Scientist: The target is the carrier domain of surfactin synthase subunit 1 from Bacillus subtilis: APRNGTEQKVADIWAQVLQAEQVGAYDHFFDIGGHSLAGMKMLALVHQELGVELSLKDLFQSPTVEGLAQVIASAE

The starting minibinder is: HKTVEEGFKEFLEEFIEDIEELRKRVKEAEDPVEAYEEFLEFLSIGERLFKRDADENEYAREGLKMSRREKRVQEKRYERAKKERANQ

Predicted complex (target, then binder):
Amino acid sequence: APRNGTEQKVADIWAQVLQAEQVGAYDHFFDIGGHSLAGMKMLALVHQELGVELSLKDLFQSPTVEGLAQVIASAE
Amino acid sequence: HKTVEEGFKEFLEEFIEDIEELRKRVKEAEDPVEAYEEFLEFLSIGERLFKRDADENEYAREGLKMSRREKRVQEKRYERAKKERANQ
């Protein structure tokens, strides 16, 4: 389960994009149904809702909810 | 597990497949104007994302070029579709 507010926001975005009921902090985006269109929508929603413009490299280097949340927190 | 380079390559391959599917959707759409708007939004997001990594990654650079090229083509078709709707 997500461990903090940023992780919860990331998990919620992933659930929306992937149409999943629950997304855990250690789920890998590409293992739980993520693909290029979903990834692009997810990064756009992160930018829209959290104000952080992530790169594809960020996603590939940090493909878990927890990992991407740390990247987001560092960019704020 | 997969490397960042493998991630970019697979992402580009999926992006190409998505473009092919979106091309089909605009050709078959009951409301082509809305279908083109979705397609152009997809291409604009792709362009922005690939651009961030294009200087350092050849797959991102190819994705950027592909996004721009397809966007130019589909923008012309979109404008034509809007004119057709307006004339109805």

Colleague: Every structure and outcome we discuss is a computed prediction, plausible but unconfirmed by measurement.

Scientist: What happens with E10D in the binder's first helix and F50Y in its second?

Colleague: That ranks higher than the start and becomes the working design. Position 10 has no lasting target contact either way, and Y50 rests against the target's L56 as F50 did, with a hydroxyl added to the ring. Elsewhere, binder F11 reaches target F30, while binder D18 loses its hydrogen bond to target S36. Neither substitution can take sole credit.

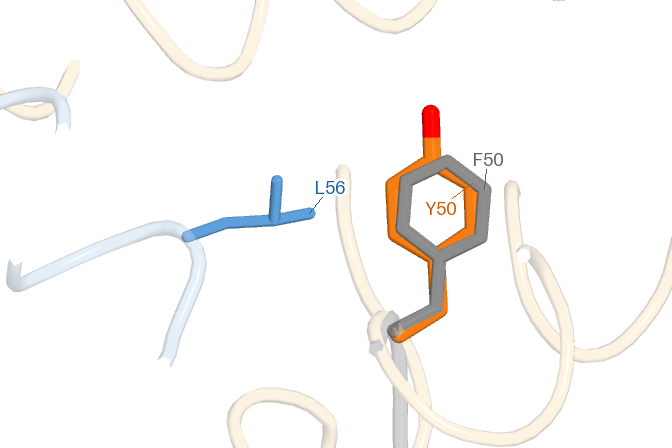
F50Y beside target L56, with the old side chain gray, the new one orange and target residues blue. Each close-up shows one of several predicted models, with close polar atoms joined by dashes; the discussion ignores those that don't recur across predictions.

Scientist: How about V4S and F11V, both in the first helix?

Colleague: The design ranks far lower, and no reliable bound arrangement is predicted. Binder V4 lay against target F60 and Q61, and F11 spanned target F30, S36, M40, L56 and F60. Both replacements offer less nonpolar surface, probably leaving that largely hydrophobic patch poorly covered.

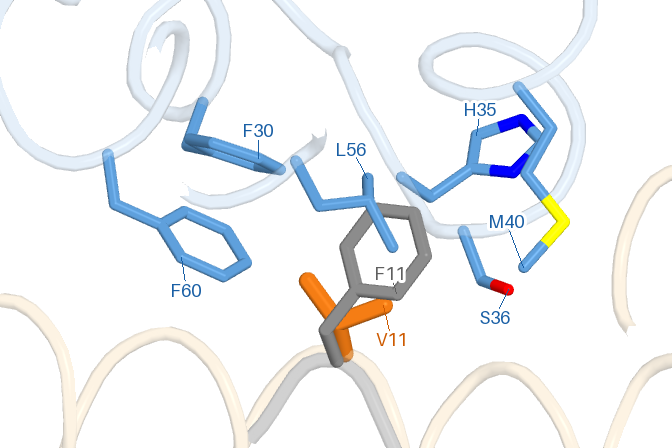
F11V with target F30, H35, S36, M40, L56 and F60.

Scientist: And F8L in the first helix with D53Y in the second?

Colleague: Far lower than the working design, again without a dependable placement on the target. Binder F8 covered target L56, K57 and F60, whereas D53 only grazed S55, L56 and K57. Losing the flat ring at 8 could be responsible, as could adding a bulky one at 53.

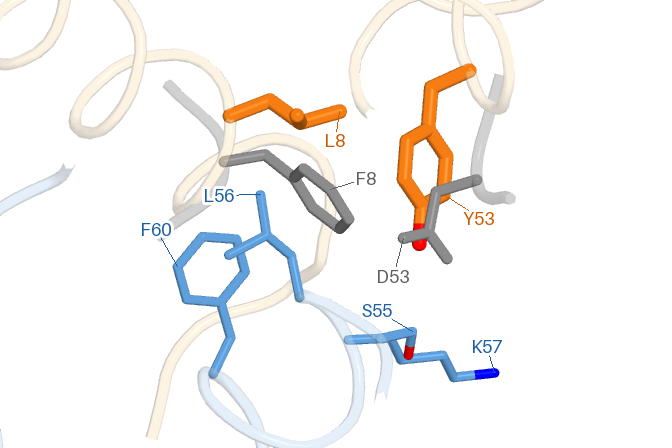
D53Y and F8L with target S55, L56, K57 and F60.

Scientist: What do G7S in the first helix and R52K in the second do?

Colleague: They rank higher, so both enter the working design. Binder G7 hardly reached target F60, but serine has a side chain to set against the ring. R52 touched target E53 and hydrogen-bonded to the L54 backbone. K52 gives up that bond and lies along the loop from E53 to S55. Binder F11 also gains a backbone hydrogen bond to target S36. A closer fit at either site may contribute.

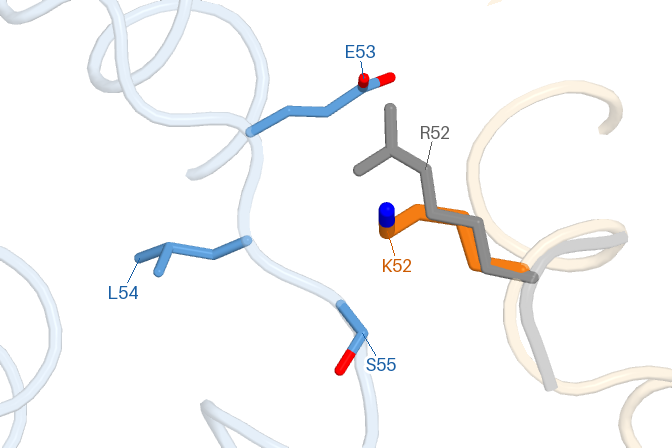
R52K with target E53, L54 and S55.

Scientist: Suppose we add V4A and, in the second helix, I45Q.

Colleague: The result ranks lower. Binder A4 no longer keeps valine's contact with target F60. Q45 still meets target M40, though a polar amide is probably a poorer partner for methionine than isoleucine is. Binder Y50 also loses M40, and a new salt bridge from binder K52 to target E53 does not rescue the design.

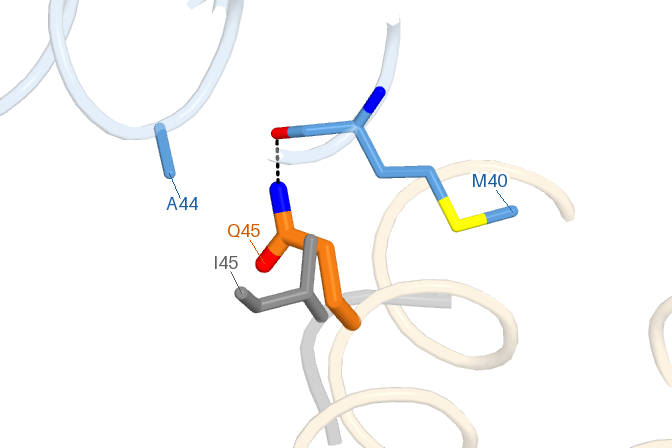
I45Q with target M40 and A44.

Scientist: What if F8L comes with E14D, also in the first helix?

Colleague: That pair ranks far lower. Binder L8 keeps target L56 and F60 but loses K57. E14 touched target H35 and hydrogen-bonded to the side chain and backbone of S36, whereas the shorter D14 merely rests against S36. Also gone are the binder's hydrogen bonds from F11 to S36 and from D53 to the L56 backbone, along with its E56 salt bridge to K57. Both sides of the interface appear to loosen.

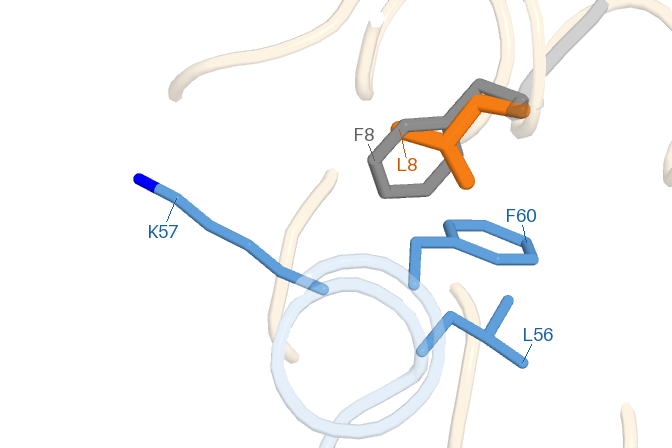
F8L with target L56, K57 and F60.

Scientist: How does F11I fare with L49F in the second helix?

Colleague: It ranks below the working design. Binder I11 touches only target S36 and F60, giving up F30, M40, L56 and the backbone hydrogen bond. F49 keeps leucine's contacts with target M40, L43 and L56 and adds A44. Binder D18 and R48 gain hydrogen bonds, to target S36 and H47 respectively, but binder F15 and F42 both come off M40. Thinner coverage of that methionine may outweigh the gains.

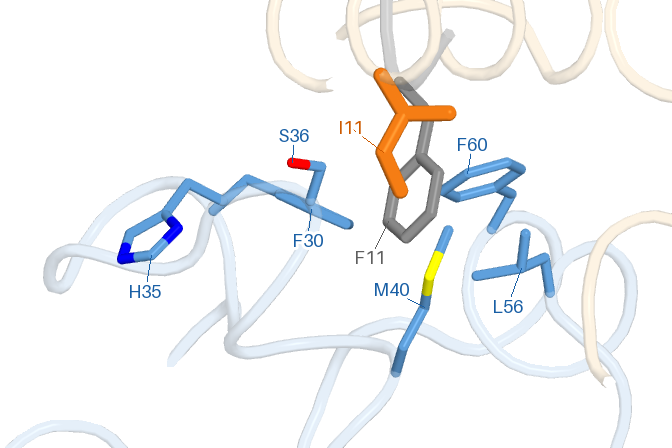
F11I with target F30, H35, S36, M40, L56 and F60.

Scientist: What about V4H and K52Y?

Colleague: The ranking falls far lower, and the binder has no convincing predicted position. Its V4 sat against target F60, and its K52 followed the target's E53 to S55 loop. Rings may fit poorly at these sites, and tyrosine removes a positive charge near acidic E53, but there are no new contacts to check this against.

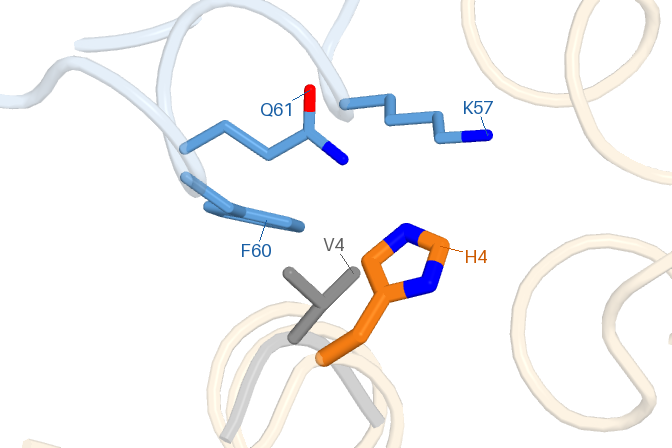
V4H with target K57, F60 and Q61.

Scientist: And E14S with M66I in the third helix?

Colleague: This one ranks higher and is now the working design. Binder S14 keeps the hydrogen bond to the target's S36 backbone and nestles against that residue. It gives up glutamate's H35 contact and bond to the S36 side chain, and binder F11 loses its bond to S36. Position 66 has no persistent target contact before or after. The contacts don't explain the gain, which could come from either substitution.

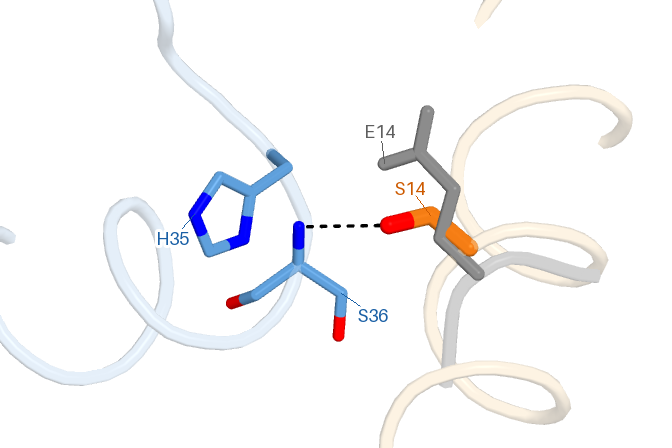
E14S with target H35 and S36.

Scientist: What comes of F8Q with E56D in the second helix?

Colleague: A lower ranking. Binder Q8 retains target F60 but loses L56 and K57, while binder position 56 only brushes K57 with either acid. The visible change is at 8, where a flexible amide probably cannot replace a broad hydrophobic ring.

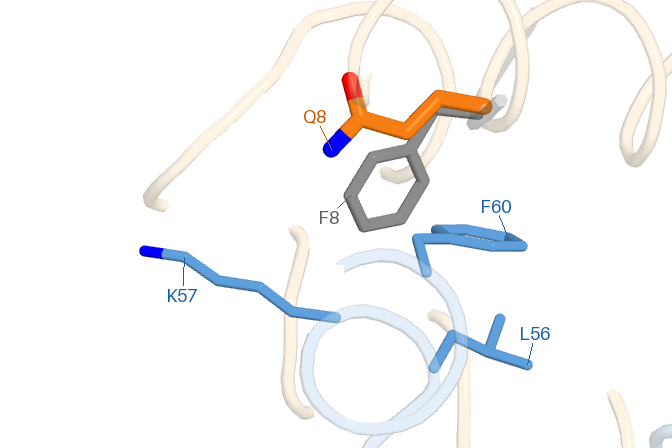
F8Q with target L56, K57 and F60.

Scientist: How do F11Y and D53E compare?

Colleague: They rank lower. Binder Y11 keeps all of phenylalanine's contacts and adds hydrogen bonds to the backbone of target S36 and M40. Binder E53 bonds to target S55, replacing aspartate's bond to the L56 backbone. Binder F15 gains S36, and F8 loses K57. Burying a hydroxyl may be costly, or the longer acid may shift the fit. Extra hydrogen bonds alone do not ensure a higher rank.

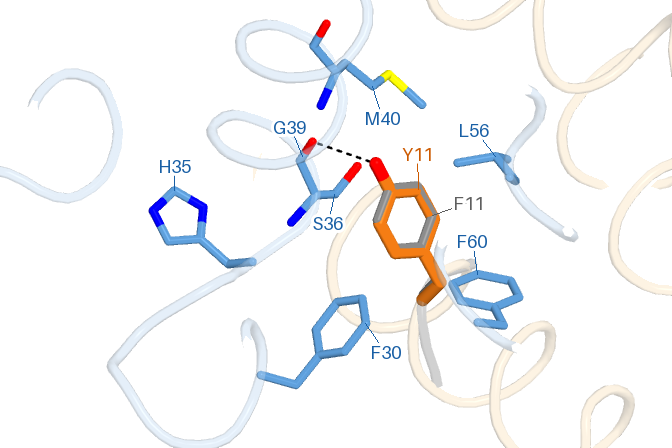
F11Y with target F30, H35, S36, G39, M40, L56 and F60.

Scientist: What about F8E together with S14T?

Colleague: That design ranks far lower. Binder E8 holds only target F60, losing L56 and K57. T14 keeps serine's bond to the target's S36 backbone and bonds further with that residue. Binder F15 and D18 also bond to S36, and F11 reaches target G39. The likeliest liability is a charged group where the ring covered hydrophobic surface.

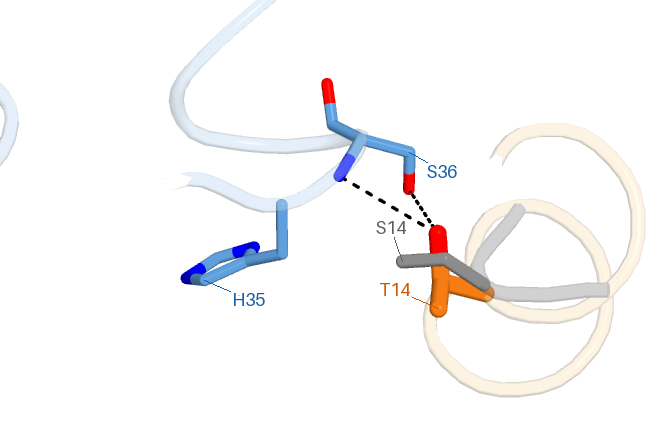
S14T with target H35 and S36.

Scientist: And F11S with Y50L?

Colleague: Also far lower in rank. Binder S11 hydrogen-bonds to target S36 and still touches F60, but leaves F30, M40 and L56. Binder L50 meets target M40 and L56 just as tyrosine did. That points toward the space vacated at 11, though it doesn't clear Y50L.

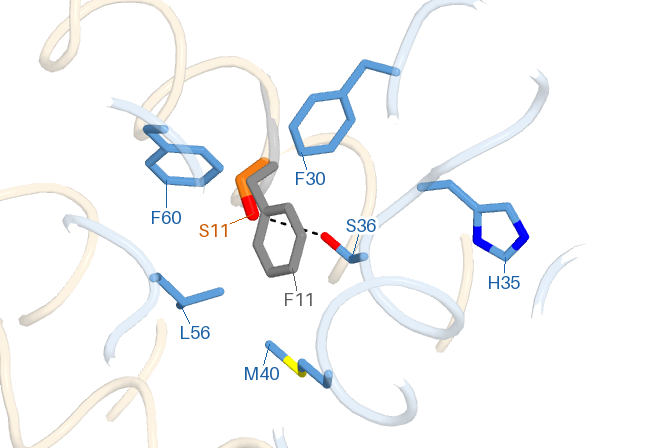
F11S with target F30, H35, S36, M40, L56 and F60.

Scientist: What if F11H is paired with F15Y, a turn along the same helix?

Colleague: Together they rank far lower. Binder H11 keeps target S36, M40, L56 and F60 but misses F30. Y15 stays on target M40 as F15 did, while binder F42 loses it. The contact changes are modest for such a drop, so the greater polarity of both rings may matter.

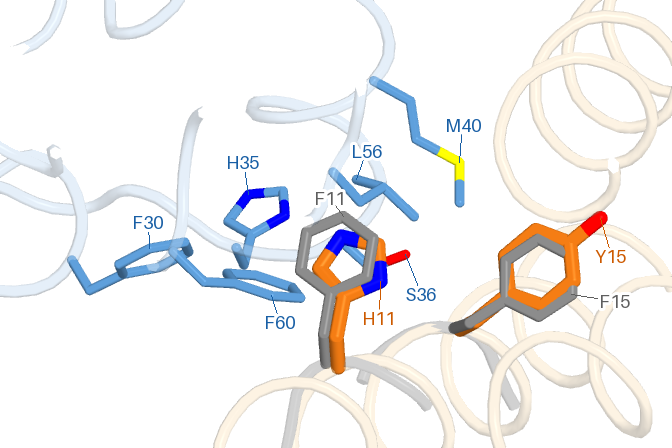
F11H and F15Y with target F30, H35, S36, M40, L56 and F60.

Scientist: How about F8Y and F15E?

Colleague: The working design ranks higher than this pair, so it stays. Binder Y8 keeps target L56 and F60 but loses K57. E15 still touches target M40, and both it and binder F11 gain backbone hydrogen bonds to target S36. A carboxylate probably suits methionine less well than a phenyl ring, and the hydroxyl at 8 may add to the cost.

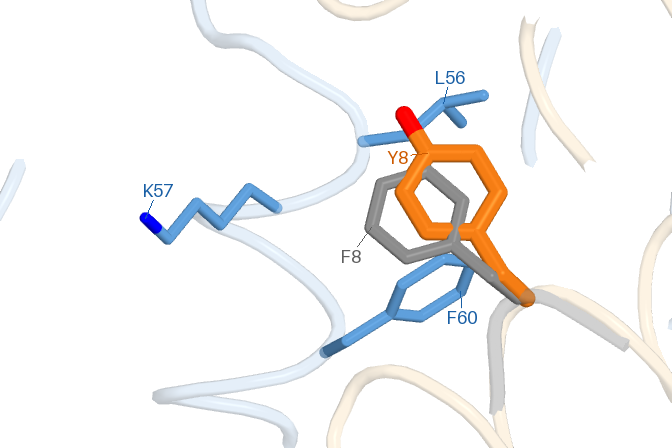
F8Y with target L56, K57 and F60.

Scientist: And F8H with F15L?

Colleague: These rank lower too. Binder H8 likewise keeps target L56 and F60 without K57. L15 loses target M40 and forms a backbone hydrogen bond to S36, to which binder D18 also bonds. Once more, added polar contacts don't seem to repay lost nonpolar ones.

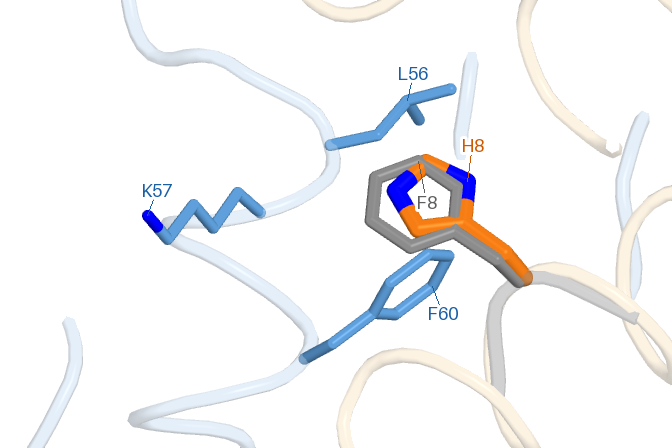
F8H with target L56, K57 and F60.

Scientist: What happens with E13K in the first helix and G46A in the second?

Colleague: The design ranks higher, and both substitutions are kept. Binder G46 scarcely met target M40, whereas alanine's methyl group sits against it. Alanine also generally favors a helix more than glycine does. Position 13 makes no sustained target contact with either charge, and binder D18 gains a hydrogen bond to target S36. Filling space beside M40 is an appealing explanation, though the charge reversal could contribute.

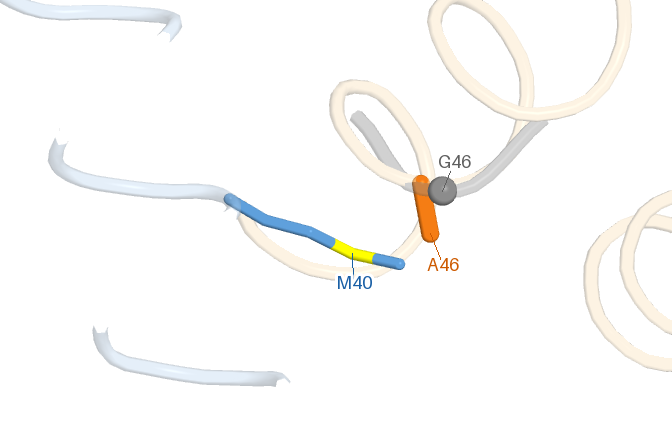
G46A beside target M40.

Scientist: Which design is best overall?

Colleague: That one, which ranks far higher than the start and has a confidently predicted interface. It carries G7S, E10D, E13K, E14S, G46A, F50Y, R52K and M66I: HKTVEESFKDFLKSFIEDIEELRKRVKEAEDPVEAYEEFLEFLSIAERLYKKDADENEYAREGLKISRREKRVQEKRYERAKKERANQ

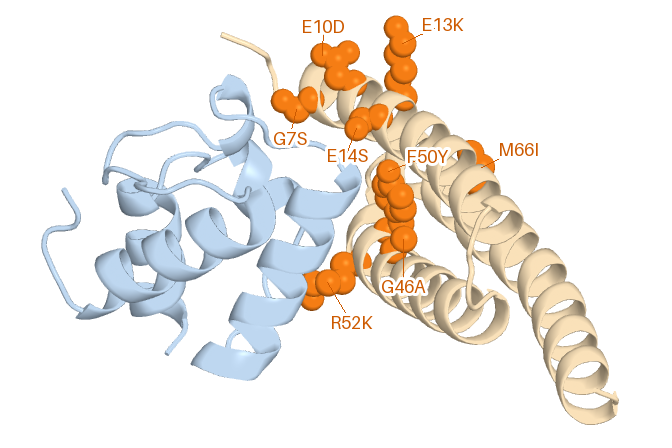
The whole final complex, with the target pale blue, the binder pale orange and side chains that differ from the start as orange spheres.

Scientist: So what does this target want from a binder?

Colleague: The predictions favor close hydrophobic coverage of the target's M40, L56 and F60. Binder F8 covers L56, K57 and F60, while F11 stretches from F30 and S36 across that whole patch. Every design replacing either phenylalanine ranks lower, although each carries a second substitution. Binder F15, F42, I45, L49 and Y50 surround M40 with nonpolar surface. Small side chains suit the gaps, with A46 against M40 and S7 against F60, while V4 sits by target Q61.

Around the rim, the predictions favor polar partners. Binder S14 and D18 hydrogen-bond to the target's H35 to L37 stretch, D53 bonds to the L56 backbone, and K52 lies against S55. Binder R48 and E56 form salt bridges with target E53 and K57, respectively.

They argue against smaller or more polar side chains at binder positions 8, 11 and 15 and, more tentatively, against rings at 4, 52 and 53. Above all, they disfavor giving up hydrophobic coverage in exchange for extra hydrogen bonds.